Nanobody swaps against the antitoxin YdaS

The site on YdaS, the antitoxin of the YdaST toxin-antitoxin system, posed a mixed chemical problem. Aromatic side chains lay among charged and polar ones, so a binder had to cover hydrophobic rings while leaving their neighbours with hydrogen-bond partners or access to water. All structures and binding effects described here were predicted by computation, and none was measured.

Target sequence: MSNDLLRWRKEATAEEWKSLATLANTSVGYLDQIAYAFRRASPSKASEIETATKNFKNREPVTKESLVFANPRISAA

Starting nanobody: QVQLQESGGGLVAAGGSLRLSCAASGNSFRIHVEGWYRQAPGKERELVASIDSGGSTNYADSVKGRFTISRDNAKNTVYLAMASLKPEDTAVYYCAALVSELGPNGRYTDKRHVYWGQGTQVTVSS

Co-folded model of the target and the binder:
Amino acid sequence: MSNDLLRWRKEATAEEWKSLATLANTSVGYLDQIAYAFRRASPSKASEIETATKNFKNREPVTKESLVFANPRISAA
Amino acid sequence: QVQLQESGGGLVAAGGSLRLSCAASGNSFRIHVEGWYRQAPGKERELVASIDSGGSTNYADSVKGRFTISRDNAKNTVYLAMASLKPEDTAVYYCAALVSELGPNGRYTDKRHVYWGQGTQVTVSS
């Protein structure tokens, strides 16, 4: 799993997850979709999520790079 | 418990169309988002499309413009309309749903579970 938000979600309490959504200017539902890979975060939302995770002292932040799957490395295969 | 049942797969000529259906059944659950994934032989399972309870949709780049996901709330069924099919679309297609279940205290928990259907084969011949 290249999406580090799921790791963060599984470590978080329900209150922390709700707080993250508020700090990232989004909903719990939208975060769940990203974490469980039903949607990819846009670059701007990925940045907001990263910044929001830095507000939690005892948990490794999620990087925007881990959320953005947009490397179009043209696969030959 | 949640059960997802796909239907509508089959063999179709390139350029053709199919519509897949995913019917959800069960008690004591709430669906937050449903999606279609596909897995070709030797490949990892990949997201094709998703639709959330508010109607917001998302598509993989490889199917955008050709596939449409929709939901019939009265039938508790999600559809994937596939048009302009290519041999590269050949795969087993799986329906998946992100749900919350009723907890022992009578309230939906903050836990999320992903349920999967058994899959339906789509084969696109050249």

Residues are numbered sequentially along each chain, not by an antibody scheme. In the starting model, nanobody residues from the framework and all three binding loops (CDR1 to CDR3) gathered around target Phe38, itself in a loop. Every swap was made in the nanobody, and each variant was built on and compared with the baseline, the best design up to that point.

1. The first variant had serine in place of Ala96 and threonine in place of Leu98, both in CDR3. Both old residues touched target Phe38, and Leu98 also reached target Asp32 and Tyr36. Predicted binding was much weaker. No reliable complex emerged, but two added hydroxyls and the loss of leucine's reach probably made a poorer surface for the aromatic rings.

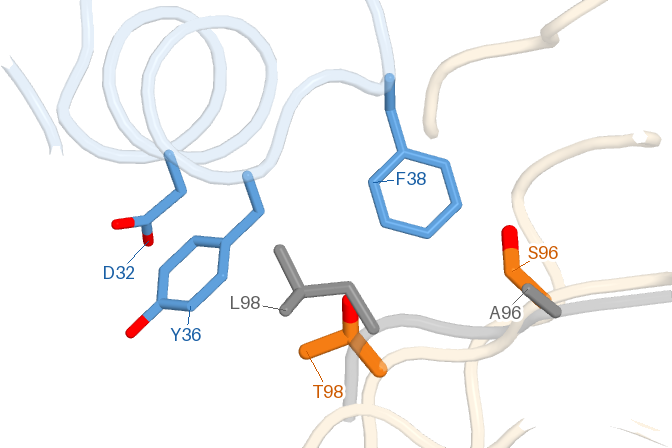
Ser96 and Thr98 overlaid on the baseline pose near target Asp32, Tyr36 and Phe38, with old side chains gray, new ones orange and target residues blue. Dashes in these pictures mark polar contacts in a single prediction; a bond that most other predictions lack is treated as absent in the text.

2. Valine went in place of Ser50 in CDR2, and threonine in place of Arg112 in CDR3. Ser50 lay against target Phe38 and hydrogen-bonded to its backbone. Arg112 formed a salt bridge with target Asp32 and rested on Tyr36, close to the target's like-charged Arg9. The variant ranked far lower. Its placement was uncertain, and losing either polar interaction could have been responsible.

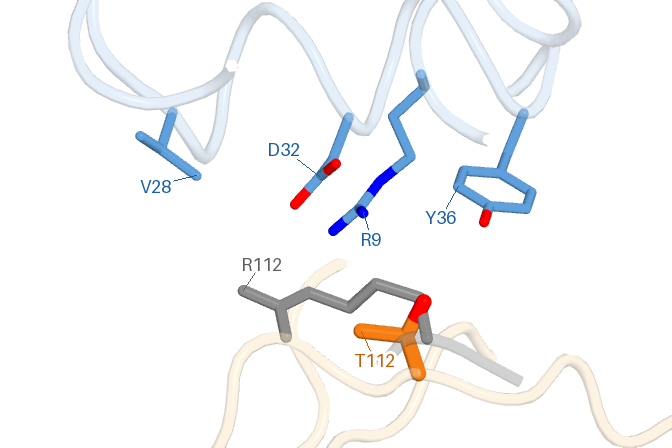
Thr112 overlaid on the baseline pose near target Arg9, Asp32 and Tyr36.

3. This variant carried proline in place of Val33 in CDR1 and serine in place of Pro104 in CDR3. Val33 touched target Gln33 and Phe38, while Pro104 had no lasting contact. The pair was expected to hurt badly. No binding geometry could be trusted, though adding or removing a proline might have reshaped either loop.

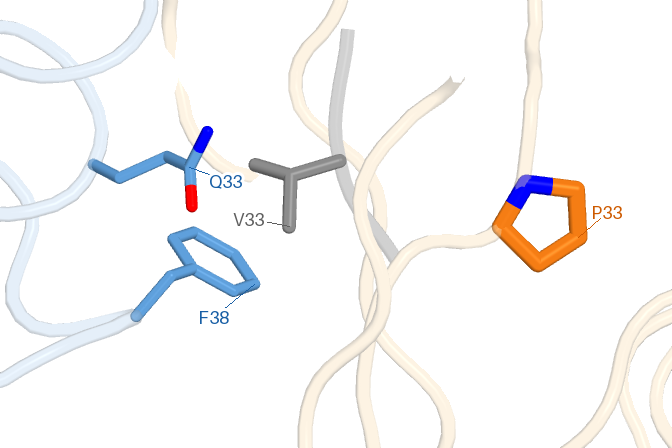
Pro33 overlaid on the baseline pose beside target Gln33 and Phe38.

4. CDR1 received arginine in place of Val33 and tryptophan in place of Gly35. The valine sat against target Gln33 and Phe38, and the glycine only grazed Phe38. Predicted binding was sharply reduced. The nanobody found no convincing position, perhaps because two large side chains crowded the space for the target's ring.

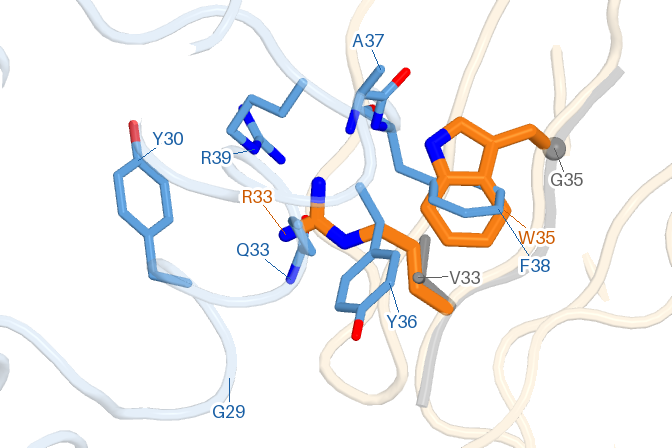
Arg33 and Trp35 overlaid on the baseline pose, with target residues including Gln33, Tyr36 and Phe38.

5. Glutamine in place of Gly35, at the edge of target Phe38, came with glycine in place of Asp52, a CDR2 residue hydrogen-bonded to target Gln33. The variant was predicted to bind far more weakly. Without a dependable structure, crowding at position 35 and loss of the aspartate's bond both remained plausible causes.

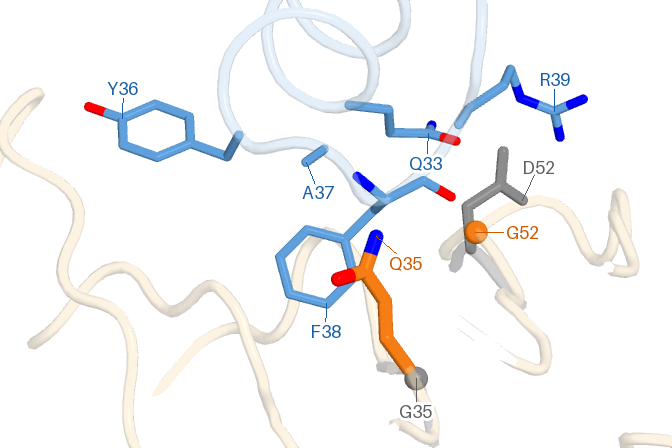
Gln35 and Gly52 overlaid on the baseline pose near target Gln33, Phe38 and Arg39.

6. Histidine in place of Val33 was a lone swap, at the contact with target Gln33 and Phe38. It ranked far below the baseline. The new contacts could not be established, but the result suggested that a larger, more polar ring fitted poorly where the compact valine had been.

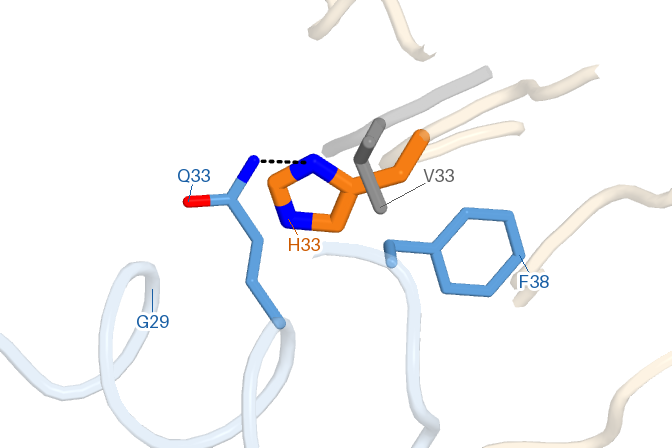
His33 with target Gly29, Gln33 and Phe38.

7. Lysine in place of Ser50 changed a residue that both touched target Phe38 and bonded to its backbone. Predicted binding fell steeply. The complex was poorly defined; a long, charged chain probably could not make serine's short-range bond in the same space.

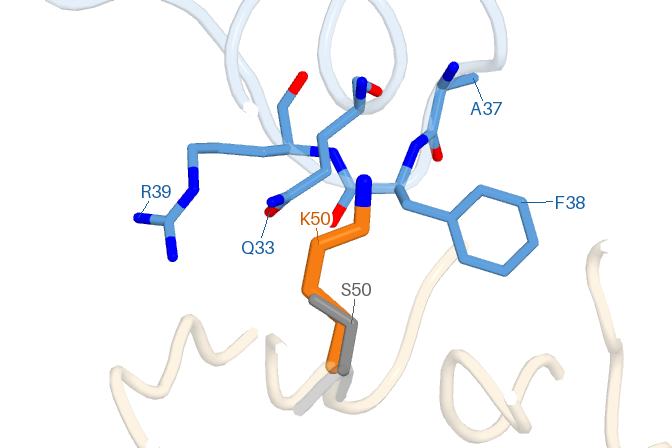
Lys50 overlaid on the baseline pose near target Gln33, Ala37, Phe38 and Arg39.

8. CDR3 took isoleucine in place of Ala96, which touched target Phe38, and glutamate in place of Lys111, which had no regular partner. Predicted binding was stronger, and both swaps entered the baseline. Ile96 still met Phe38, while Glu111 made no consistent contact. Nanobody Tyr37 shifted its packing from target Phe38 to Pro72, Ser56 lost a hydrogen bond to target Arg39, and Leu98 left target Asp32. Isoleucine may have filled space beside the ring, or the charge reversal may have suited an arginine-bearing site; neither swap was tested alone.

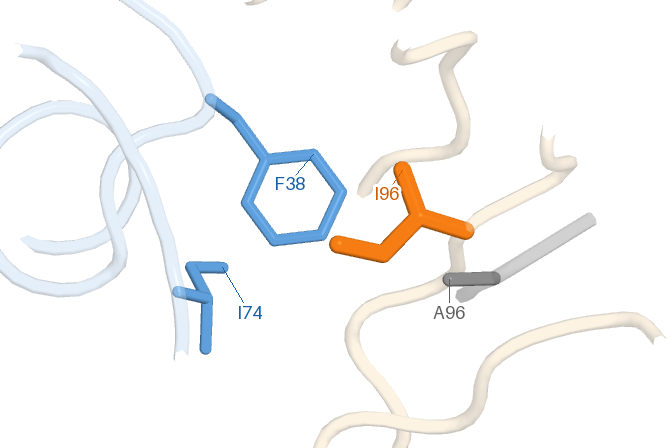
Ile96 with target Phe38 and Ile74.

9. Phenylalanine went in place of Leu98, which now lay against target Tyr36 and Phe38. This swap was expected to hurt greatly. No credible arrangement was found. Since both residues are hydrophobic, the likely difficulty was the size and rigid, flat shape of the new ring.

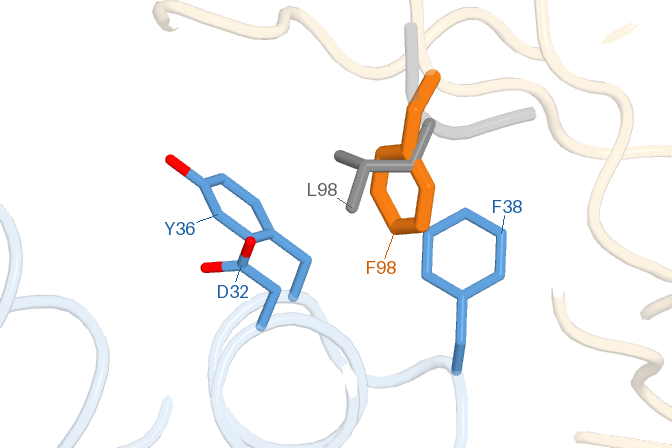
Phe98 overlaid on the baseline pose near target Asp32, Tyr36 and Phe38.

10. Tryptophan was put in place of both Val33, the neighbour of target Gln33 and Phe38, and Thr57, a CDR2 residue that brushed target Arg39. The variant ranked much lower. Its contacts were unresolved. Excess bulk at position 33 would agree with the histidine result, although Trp57 could have contributed.

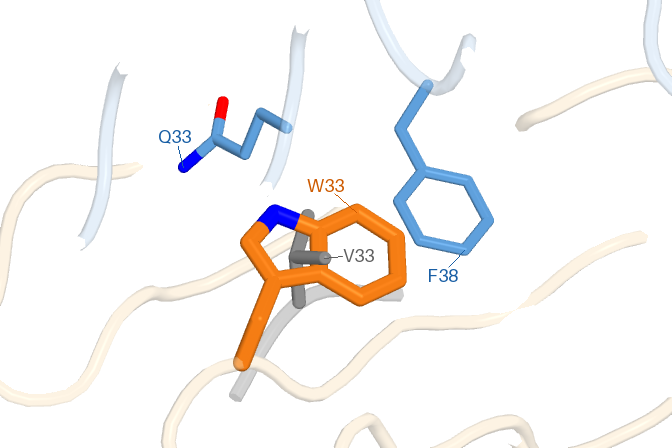
Trp33 with target Gln33 and Phe38.

11. Methionine in place of Glu34 in CDR1 accompanied phenylalanine in place of Asp110 in CDR3. Glu34 scarcely reached target Phe38, and Asp110 bonded through its own backbone to target Arg9. Predicted binding improved, and both swaps were carried forward. Phe110 kept that bond and settled against target Arg9, Thr13, Ala14 and Trp17, while nanobody Val114 picked up contact with target Phe38. Met34 remained marginal. Covering this second patch with a ring was a likely benefit, though this variant could not separate the swaps.

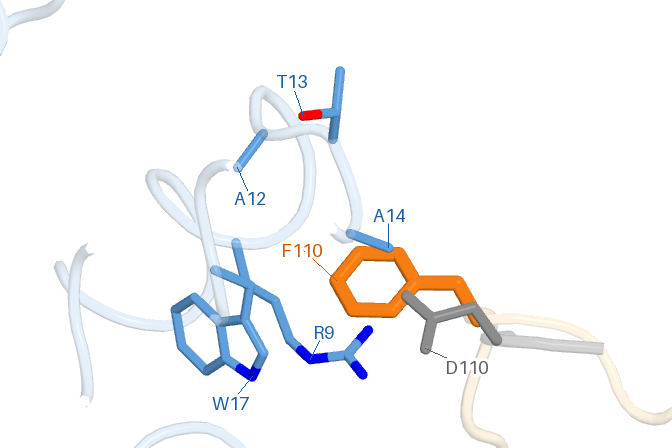
Phe110 with target Arg9, Thr13, Ala14 and Trp17.

12. Phenylalanine in place of Glu101 altered a CDR3 position with no persistent target contact. The variant was predicted to bind more tightly and became the baseline. Phe101 found no stable partner either, and nanobody Val114 lost its packing against target Phe38, so the contacts did not explain the gain.

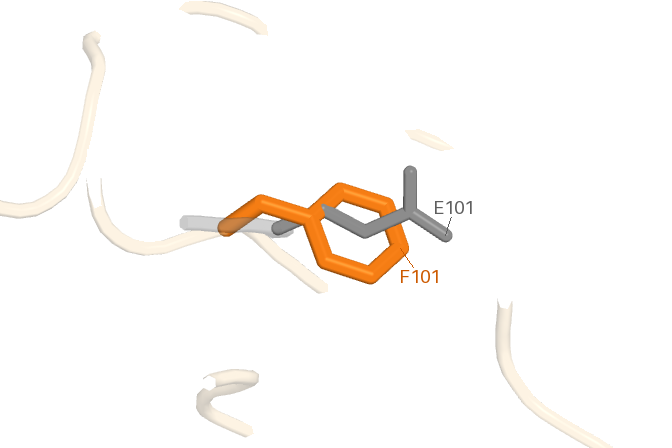
Phe101, with no target residue near enough to be drawn.

13. Phenylalanine was placed at two sites: in place of Ser56 in CDR2, now only skimming target Arg39, and in place of Leu98, against target Tyr36 and Phe38. Predicted binding was far weaker. The model gave no firm placement. Phe98 had done similar damage alone in variant 9, so little could be learned about Phe56.

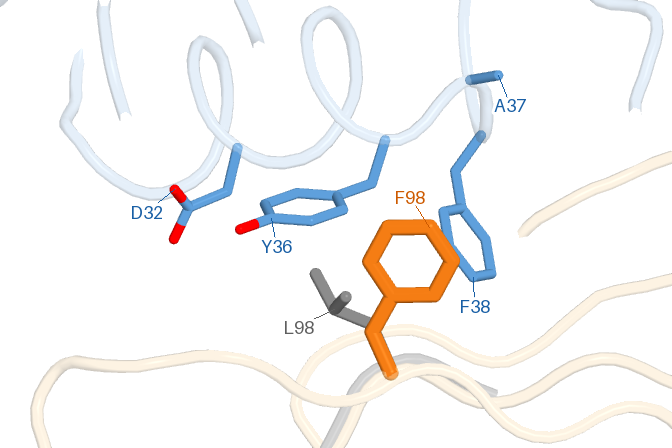
Phe98 overlaid on the baseline pose near target Asp32, Tyr36, Ala37 and Phe38.

14. This variant had leucine in place of Val33, which touched target Gln33 and Phe38, and asparagine in place of Ser50, which touched Phe38 and bonded to its backbone. It ranked far lower. Both new residues kept those contacts, and nanobody Asn58 gained a hydrogen bond to target Arg39, but Asp52 lost its bond to target Gln33. Slightly larger side chains may have disturbed a close fit, although the contacts hardly accounted for so large a drop.

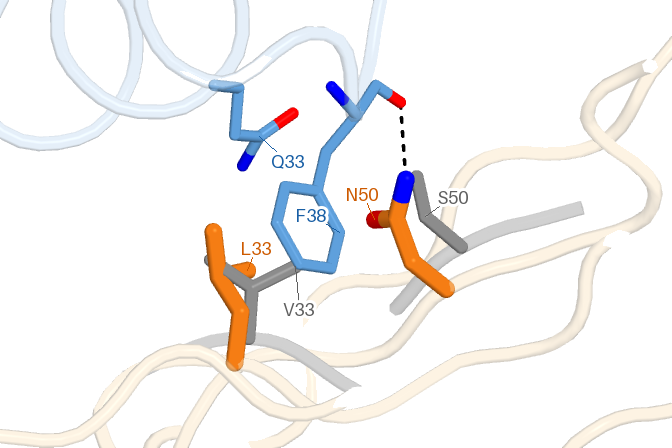
Leu33 and Asn50 with target Gln33 and Phe38.

15. Glutamine in place of Thr57 was paired with aspartate in place of Ala97 in CDR3. The old residues made only glancing contact with target Arg39 and Phe38, respectively. Together the swaps were expected to hurt severely. There was no trustworthy interface to inspect, but a charge between nanobody Ile96 and Leu98 might have unsettled the base of CDR3.

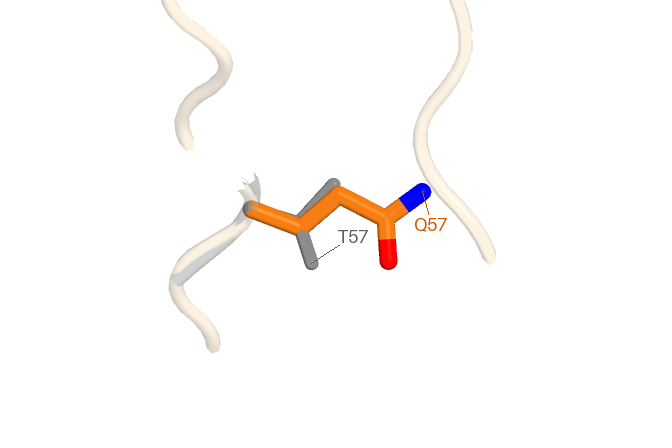
Gln57 overlaid on the baseline pose, with no target residue near enough to be drawn.

16. Glycine went in place of Val33, beside target Gln33 and Phe38, and lysine in place of Arg112, the partner of target Asp32 and Tyr36. Predicted binding was reduced. Lys112, still near target Arg9, kept the salt bridge and packing, and added packing against Asp32 and a bond from its backbone to Tyr36. Gly33 lost target Gln33 and hardly reached Phe38, making the missing valine the likelier, though unproven, cause.

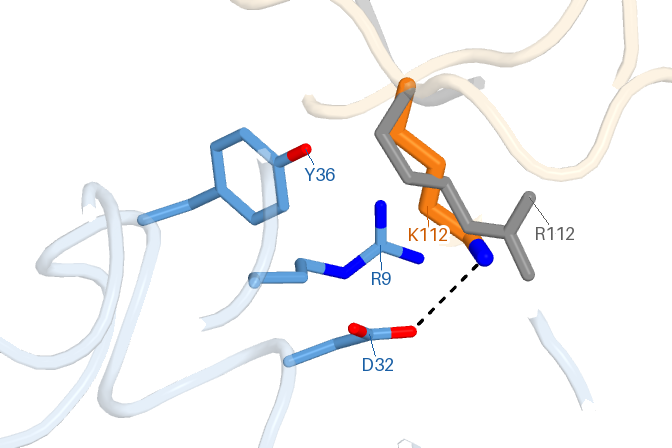
Lys112 with target Arg9, Asp32 and Tyr36.

17. Aspartate in place of Thr57, on the fringe of target Arg39, came with methionine in place of Phe110, which covered target Arg9, Thr13, Ala14 and Trp17. The variant was predicted to bind more weakly. Both positions kept their contacts, and nanobody Ser56 regained its bond to target Arg39, leaving no obvious explanation. Flexible methionine may have covered the patch less well than a ring, or Asp57 may have carried a cost.

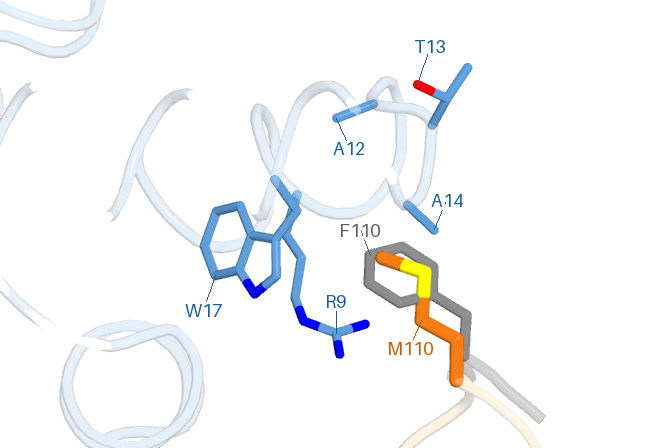
Met110 with target Arg9, Thr13, Ala14 and Trp17.

18. Aspartate returned in place of Phe110, on the patch around target Trp17, along with lysine in place of Arg112, next to target Asp32 and Tyr36. This combination ranked lower. Lys112 preserved arginine's contacts, whereas Asp110 kept its backbone bond to target Arg9 but packed only against Ala14. The lost coverage was the probable cause, in line with variant 11, though lysine was never tested alone.

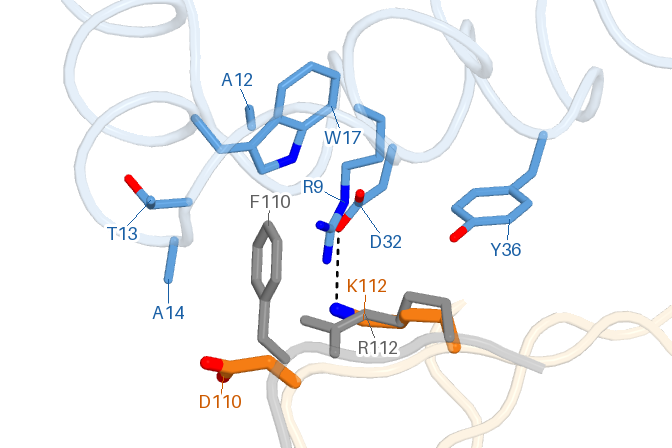
Asp110 and Lys112 with target Arg9, Ala14, Trp17, Asp32 and Tyr36.

The best design overall was variant 12, which ranked far higher than the starting nanobody and had a confidently predicted interface. It carried methionine in place of Glu34, isoleucine in place of Ala96, phenylalanine in place of both Glu101 and Asp110, and glutamate in place of Lys111.

Final nanobody: QVQLQESGGGLVAAGGSLRLSCAASGNSFRIHVMGWYRQAPGKERELVASIDSGGSTNYADSVKGRFTISRDNAKNTVYLAMASLKPEDTAVYYCIALVSFLGPNGRYTFERHVYWGQGTQVTVSS

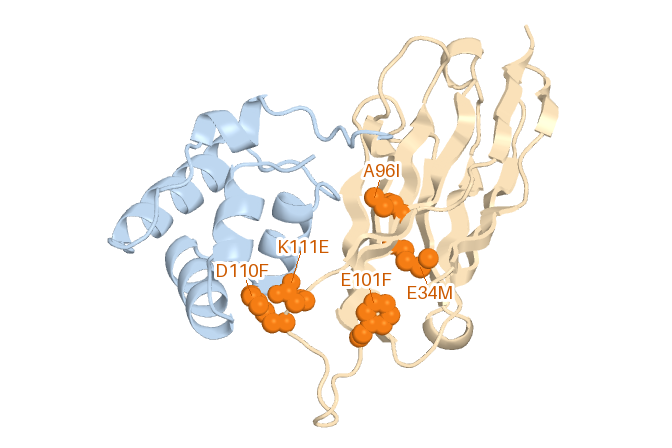
The final complex, with the target pale blue, the nanobody pale orange and the side chains that differ from the start as orange spheres.

The predictions favored a close-fitting, largely aliphatic enclosure for target Phe38, built from nanobody Val33, Leu47, Ile96 and Leu98. Polar groups lined its edge: Ser50 and Asn58 bonded to the backbone of target Phe38, Tyr37 to the backbone of target Ala37, and Asp52 to target Gln33. Alongside, the nanobody's positive Arg112 paired with target Asp32 and joined Leu98 and Val114 against target Tyr36. At position 110, the preferred designs had an aromatic ring over target Arg9, Thr13, Ala14 and Trp17. Phe101 was favored without a clear structural reason, and the separate worth of Met34 and Glu111 remained unknown.

The clearest things to avoid, each predicted to weaken binding greatly on its own, were histidine at nanobody position 33, lysine at 50 and phenylalanine at 98. Paired swaps also argued, less directly, against enlarging Gly35, putting a charge at 97 or making 96 and 98 polar. Every variant that replaced Val33 ranked lower, whether the new residue was larger or smaller. Around target Phe38, the predictions thus favored modest side chains of closely matched shape, with a large hydrophobic ring better placed on the patch by target Trp17.